The surface this nanobody covered lay across two helices and a neighbouring loop of a bacterial P-II family nitrogen regulator. It was rich in acidic side chains, with hydrophobic ones scattered between them.

Target sequence: MSKLKLVVIILNKEEFLDELLEGFLELDVRGATVIDSVGMGQLIANVPIFGGLRSLMSGARPYNKTILTVVDEEKIKPIIDVFEQICGCLDDPGSGLVFVLPVDYARGLQDKALS

Starting nanobody: QVQLVESGGGLVRPGGSLRLSCAASGSTVSSYSMGWYRQAPGKQRELVARILRKGITDYADSVKGRFTISRDNAKNAVYLQMNSLKPEDTAVYYCNALDVGAGYVDYWGQGTQVTVSS

This is the structural model for those sequences.
């Protein structure tokens, strides 16, 4: 049975994106897709005083990033450890969310491109 | 390019401590993700600890809280402080440097033996 997993990371502190991806590269996580996203709580919290869409249109960007990467399951713990050392403990408010799904089949992974 | 020489291994009683050193030459350790691996007889080599270029650390579950990896860029060396040693820690310990920028090239030391026995 495949031991591949999809790791999904909701990164609320987007300023840490580059450092996070550099850390993943050092864990031999060579591929990740980054998506601009908006969480419901983030959207609600950043609409001040329920003033509507005007504060969002003034250049405020209540976005987060969603990072998708397919990895062998032994990399999950290192990935979470790297995330927490850079972005803060996942139990703390505002740090983000990490969850993992099984992957039944994948192609296009670059794990063996250099051998 | 980089050459790695481990030292500090030896025989120690359970509960004891050892400090392994990895001296690097030919290149600076700050350019690499540095790590310690170990291999016991009849087993596959396994990661023990690593320290990424920005100082982020990663430990095997079996050593977490007992072992500490550190790097001294001025001395061009990497260390593994091993406390509360158990017979299960008996293995040859290898220093590793990973050059991500060169396409994931690994450099290995020759290893140093650690034996935990009463």
């Amino acid at each position: 049975m495949s031991k591949l997993k999809l790791v999904v990371i909701i990164l609320n502190k987007e300023e840490f994106l580059d450092e996070l991806l550099e850390g993943f590269l050092e864990l031999d996580v060579r591929g990740a897709t980054v998506i601009d996203s908006v969480g419901m709580g983030q959207l609600i919290a950043n609409v001040p005083i329920f003033g509507g869409l005007r504060s969002l249109m003034s250049g405020a960007r209540p976005y987060n990033k969603t990072i998708l990467t397919v990895v062998d399951e032994e990399k999950i713990k290192p990935i979470i450890d790297v995330f927490e050392q850079i972005c803060g403990c996942l139990d703390d408010p505002g740090s983000g969310l990490v969850f993992v799904l099984p992957v039944d089949y994948a192609r296009g992974l670059q794990d063996k491109a250099l051998s | 390019q980089v050459q790695l020489v481990e030292s500090g291994g030896g025989l120690v009683r359970p509960g004891g401590s050892l400090r392994l050193s990895c001296a690097a030459s030919g290149s600076t350790v700050s350019s690499y993700s540095m790590g310690w691996y170990r291999q016991a007889p009849g087993k596959q080599r396994e990661l023990v600890a690593r320290i990424l270029r920005k100082g982020i650390t990663d430990y095997a579950d079996s050593v977490k809280g007992r072992f500490t990896i550190s790097r001294d860029n001025a001395k061009n060396a990497v260390y593994l402080q091993m406390n509360s040693l158990k017979p299960e820690d008996t293995a040859v310990y290898y220093c590793n440097a990973l050059d991500v920028g060169a396409g994931y090239v690994d450099y290995w030391g020759q290893g140093t033996q650690v034996t935990v026995s009463s």

All the structures and outcomes I describe came from computation, and none was measured. Numbering runs sequentially along each chain, without an antibody scheme. A script chose the mutations, and each trial was compared with the current lead, initially the starting design. Mutations were carried forward only when they improved on that lead.

## Trial 1: positions 58 and 104

Should the binder carry D to N at position 58 and Y to L at position 104, the prediction ran, its affinity would fall. In CDR2, D58 had sat near the target's like-charged D81. In CDR3, Y104 had hydrogen-bonded to the target's L25 backbone and rested against L25, D28 and R30. Leucine cannot make that side-chain bond, but the variant could not be placed reliably, and neither mutation could be blamed alone.

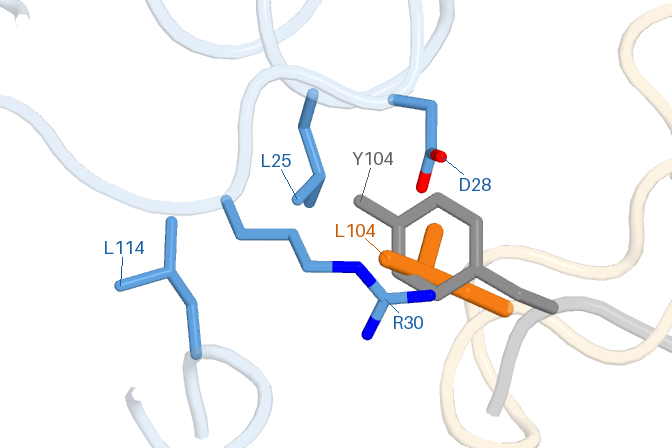
Y to L at position 104 near target L25, D28 and R30, with the old side chain gray, the new one orange and target residues blue. Only one of the repeated predictions is pictured each time, with dashes for its possible hydrogen bonds; only those that persist from model to model count as bonds in the text.

## Trial 2: positions 52 and 57

The variant with L to Y at position 52 and T to Q at position 57, set against the current lead, was a far weaker predicted binder. Within CDR2, L52 had nestled against the target's G23 and E26, while T57 bonded to its Q85 through the backbone. No dependable binding geometry emerged. Tyrosine may have fitted poorly there, though the glutamine could also have contributed.

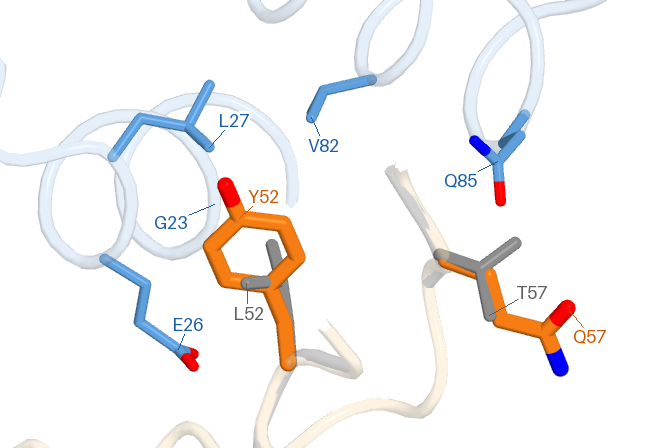
L to Y at position 52 and T to Q at position 57, overlaid on the earlier pose, near target G23, E26 and Q85.

## Trial 3: position 100

The way I saw it, V to I at position 100 was essentially a non-event for predicted binding. This CDR3 valine had touched the target's L25 and E26, whereas isoleucine touched only E26. The extra carbon apparently bought nothing, and valine stayed.

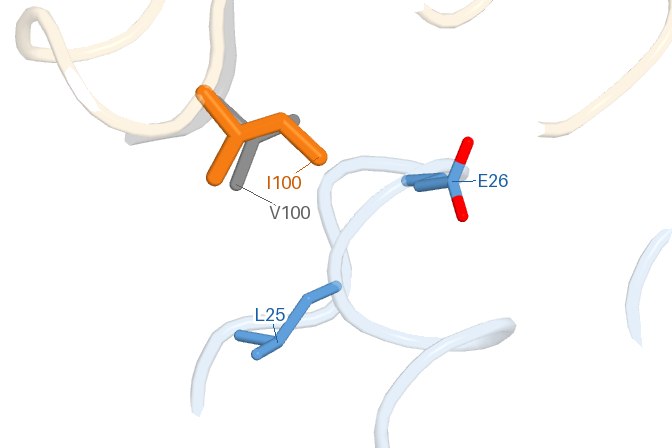
V to I at position 100, beside target L25 and E26.

## Trial 4: position 54

Judged against the current lead, K to N at position 54 conferred greatly diminished binding in the model. The CDR2 lysine had lain against the target's E19, and with asparagine the binder's placement became uncertain. I inferred that a long, positive side chain suited this acidic stretch better than a short, neutral one.

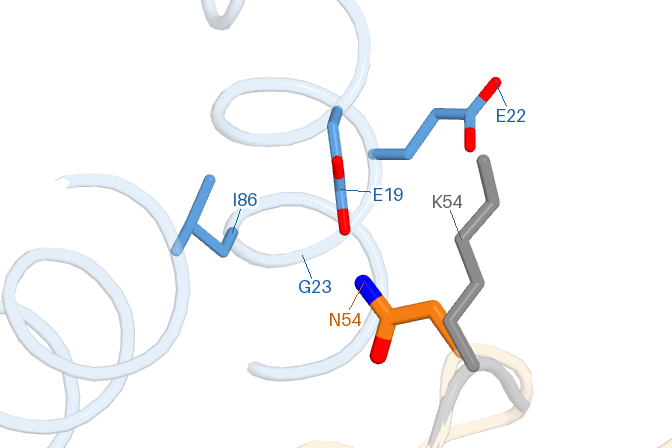
K to N at position 54, overlaid on the earlier pose, near target E19 and E22.

## Trial 5: position 59

Here Y to R at position 59 was examined, and predicted binding was practically unaffected. The CDR2 tyrosine had only grazed the target's K77. Arginine came with a backbone hydrogen bond to that residue, but the added contact brought no clear benefit, and tyrosine was kept.

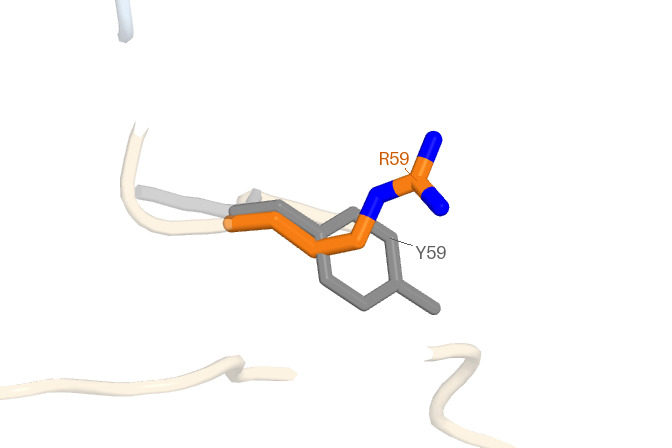
Y to R at position 59, with no target residue near enough to draw.

## Trial 6: position 57

With the current lead as the baseline, T to L at position 57 kept computed affinity about level. Both residues hydrogen-bonded to the target's Q85 through their backbone, which probably explained the tolerance. Threonine remained, and in hindsight position 52 looked the likelier source of trouble in trial 2.

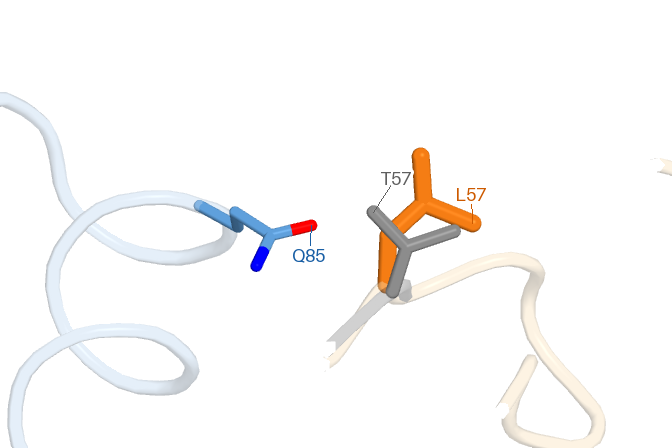
T to L at position 57, beside target Q85.

## Trial 7: position 103

Should the binder carry G to D at position 103, its affinity was expected to fall. This CDR3 glycine had made no lasting contact with the target, so lost contacts could not explain the result or the variant's uncertain placement. Perhaps the loop needed glycine's flexibility, or the added negative charge was unwelcome.

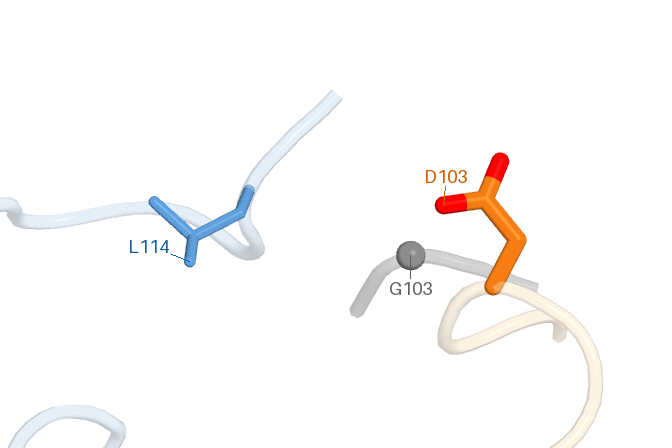
G to D at position 103, near target L114.

## Trial 8: positions 103 and 104

The variant combining G to D at position 103 with Y to F at position 104 was modelled as a far weaker binder than the current lead. It had no trustworthy pose, and the drop was larger than with the aspartate alone. Phenylalanine kept the ring but lacked the hydroxyl, so I suspected that the bond to the target's L25 backbone had mattered in this setting.

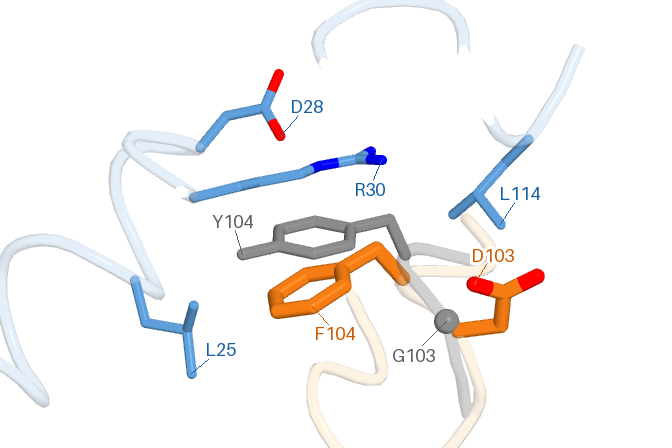
G to D at position 103 and Y to F at position 104, overlaid on the earlier pose, near target L25, D28 and R30.

## Trial 9: position 58

As I read it, D to T at position 58 was a gain for predicted binding. Aspartate had faced the target's D81 with the same charge. Threonine hydrogen-bonded to D81 and fitted against both it and P78, apparently turning a repulsion into a favorable contact. Asparagine had also removed the charge in trial 1, but alongside another mutation, so I could not tell whether neutrality was enough.

Elsewhere, the binder's S33 gained a hydrogen bond to the target's E26 backbone, and its L98 settled against E26 and D28. Its K54 left the target's E19, and its K64 no longer sat close to the target's positive K77. This variant became the current lead.

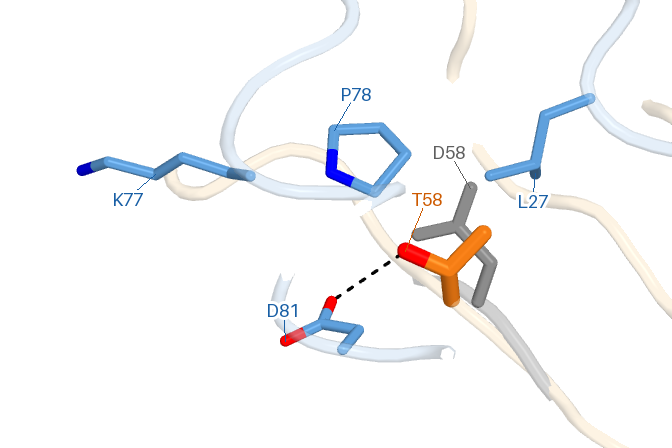
D to T at position 58, near target K77, P78 and D81.

## Trial 10: position 52

Judged against the current lead, L to I at position 52 conferred much poorer computed binding. Leucine's fit against the target's G23 and E26 gave way to an unresolved pose. Isoleucine is the same size and similarly hydrophobic but branches nearer the backbone, which suggested that shape mattered here.

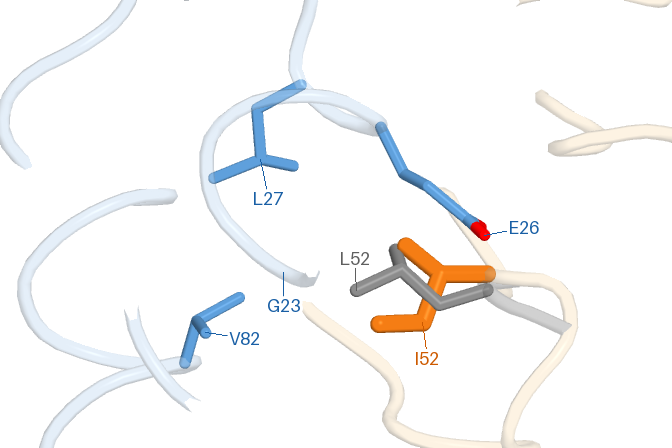
L to I at position 52, near target G23, E26, L27 and V82.

## Trial 11: positions 52 and 104

Here L to A at position 52 and Y to K at position 104 were examined together, and predicted binding was sharply diminished. Alanine removed most of the side chain that had met the target's G23 and E26. Lysine replaced a tyrosine that by then hydrogen-bonded to the target's L25, D28 and R30. The model found no convincing arrangement, and this trial could not separate the two effects.

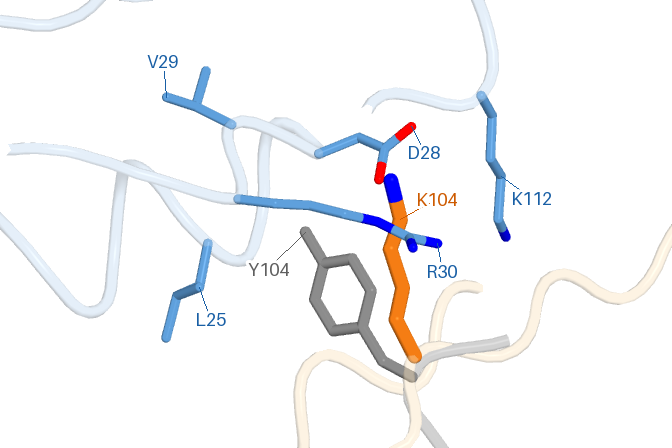
Y to K at position 104, overlaid on the earlier pose, near target L25, D28, V29 and R30.

## Trial 12: positions 33 and 52

With the current lead as the baseline, S to R at position 33 plus L to K at position 52 lowered expected affinity steeply. S33, in CDR1, and L52 had both touched the target's E26. Positive side chains might seem natural partners for a glutamate, yet the binder lost its defined placement. Either long side chain may have disturbed a close fit.

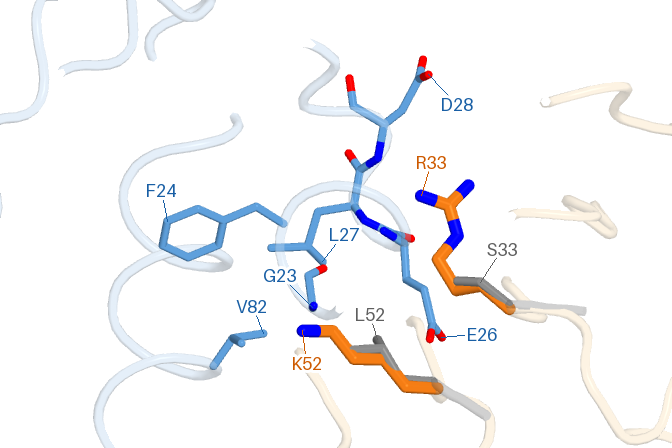
S to R at position 33 and L to K at position 52, overlaid on the earlier pose, near target G23, E26 and D28.

## Trial 13: position 33

Should the binder carry S to N at position 33, the model said, its affinity would fall a long way. Serine had sat against the target's E26 and bonded to its backbone. Asparagine can donate hydrogen bonds too, but it yielded no reliable complex, perhaps because it needed more room.

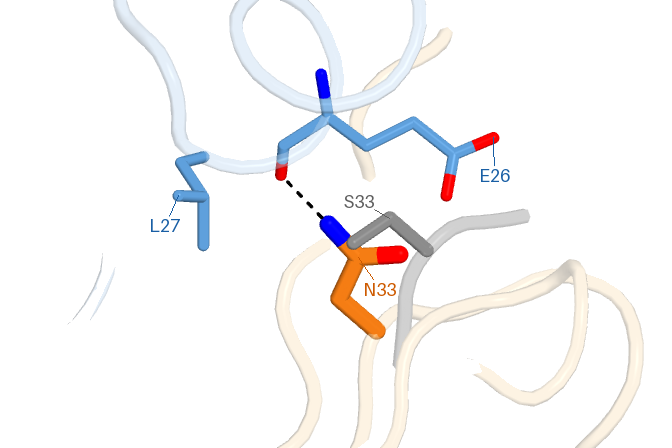
S to N at position 33, near target E26 and L27.

## Trial 14: position 33

The variant with S to D at position 33, set against the current lead, was a much weaker predicted binder, again without a settled pose. Aspartate replaced serine's hydrogen-bond donor with a negative charge beside the target's E26. Since positive, neutral and negative replacements had all appeared in losing variants, greater size was the simplest shared explanation.

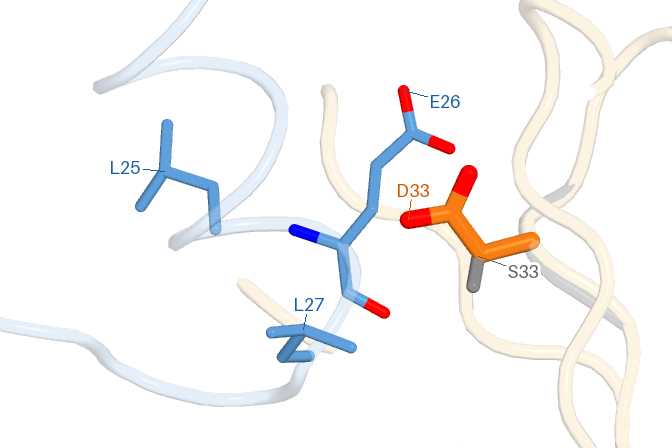
S to D at position 33, overlaid on the earlier pose, near target L25, E26 and L27.

## Trial 15: positions 96 and 104

To my eye, N to D at position 96 with Y to K at position 104 was a gain for computed binding. Position 96, in CDR3, made no persistent target contact before or after. Lysine gave up tyrosine's contacts with the target's L25 and D28, bonded to its V29 backbone, and lay against R30 despite their like charges. The binder's K64 also returned to the vicinity of the target's K77.

These contacts did not readily explain the gain, and neither mutation could take sole credit. Still, lysine was evidently tolerable here, which cast suspicion on the alanine in trial 11. Both mutations entered the current lead.

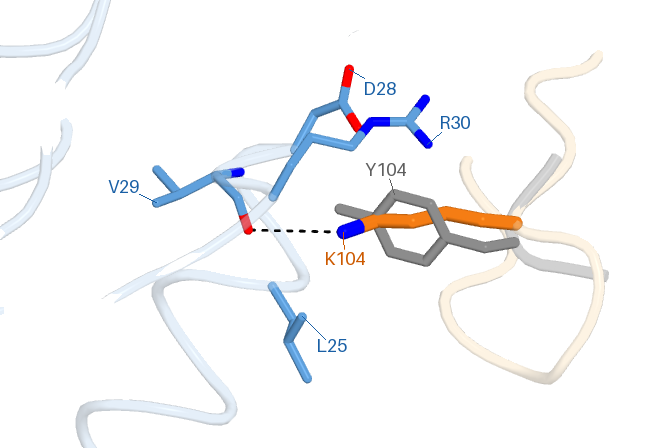
Y to K at position 104, near target L25, D28, V29 and R30.

## Trial 16: positions 52 and 104

Judged against the current lead, L to F at position 52 with K to I at position 104 conferred greatly reduced binding in the prediction. The pose became unreliable. Phenylalanine may have fitted badly against the target's G23 and E26, while isoleucine lacked a polar tip to bond with its V29 backbone. Either could have been responsible.

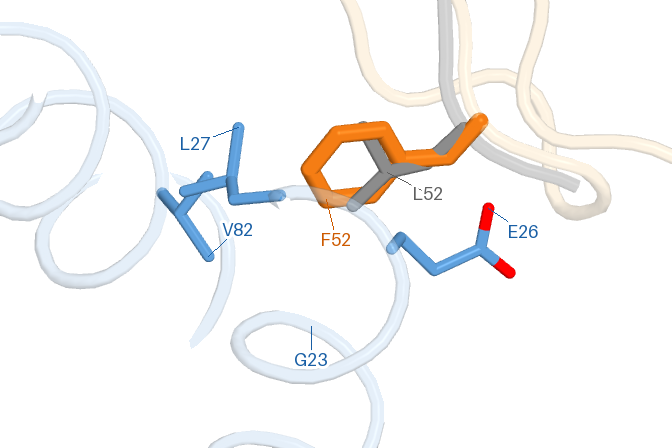
L to F at position 52, near target G23, E26, L27 and V82.

## Trial 17: position 56

Here I to M at position 56 was examined, and predicted binding was enhanced. This CDR2 isoleucine had rested on the target's V82, Q85 and I86, and methionine kept only Q85 and I86. Meanwhile, the binder's Y59 gained a backbone hydrogen bond to the target's K77, and its K104 stopped pressing against R30. Flexible, unbranched methionine may have let the loop seat better. The mutation was kept.

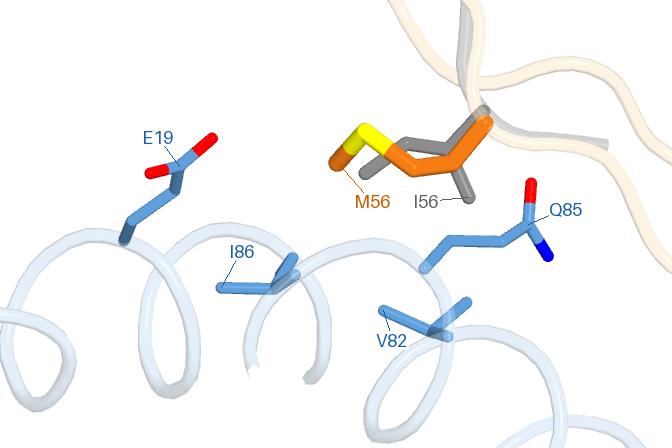
I to M at position 56, near target V82, Q85 and I86.

## What the predictions favored

The best design overall came from trial 17. It carried M56, T58, D96 and K104, and was predicted to bind far better than the start, with a confidently modelled interface.

Final nanobody: QVQLVESGGGLVRPGGSLRLSCAASGSTVSSYSMGWYRQAPGKQRELVARILRKGMTTYADSVKGRFTISRDNAKNAVYLQMNSLKPEDTAVYYCDALDVGAGKVDYWGQGTQVTVSS

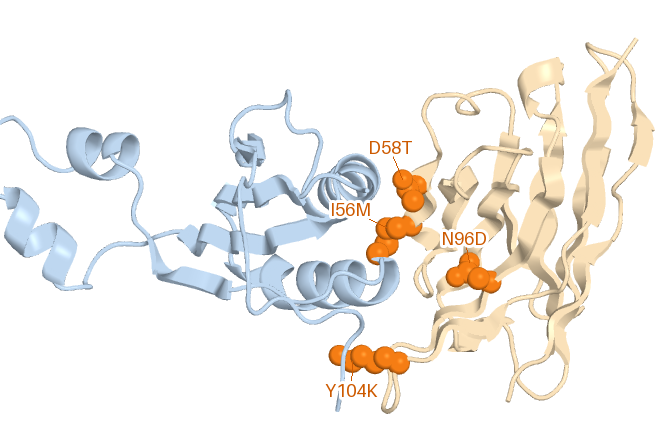
The whole final complex, with the target pale blue, the binder pale orange and side chains that differ from the start as orange spheres.

On the first helix, the interface centred on the target's E26, surrounded by the binder's S33, L52, R53, L98 and V100. The predictions favored a small serine at 33 and specifically leucine at 52, while valine or isoleucine served at 100. Positive side chains suited the acidic surface: R53, which was never varied, formed a salt bridge with the target's E26, and K54 finally formed one with its E22.

Along the second helix, they favored flexible, hydrophobic methionine at 56 against the target's Q85 and I86, and neutral, hydrogen-bonding threonine at 58 against its P78 and D81. Binder positions 57 and 59 worked through the backbone and each tolerated a substitution, while framework D61 paired with the target's K77. Every lead had a polar-tipped residue at 104, though that position was never varied alone and was not among the final design's main contacts.

The predictions argued against enlarging position 33, reshaping 52, trading lysine for asparagine at 54, putting aspartate at 103, and leaving a negative charge at 58 facing the target's D81.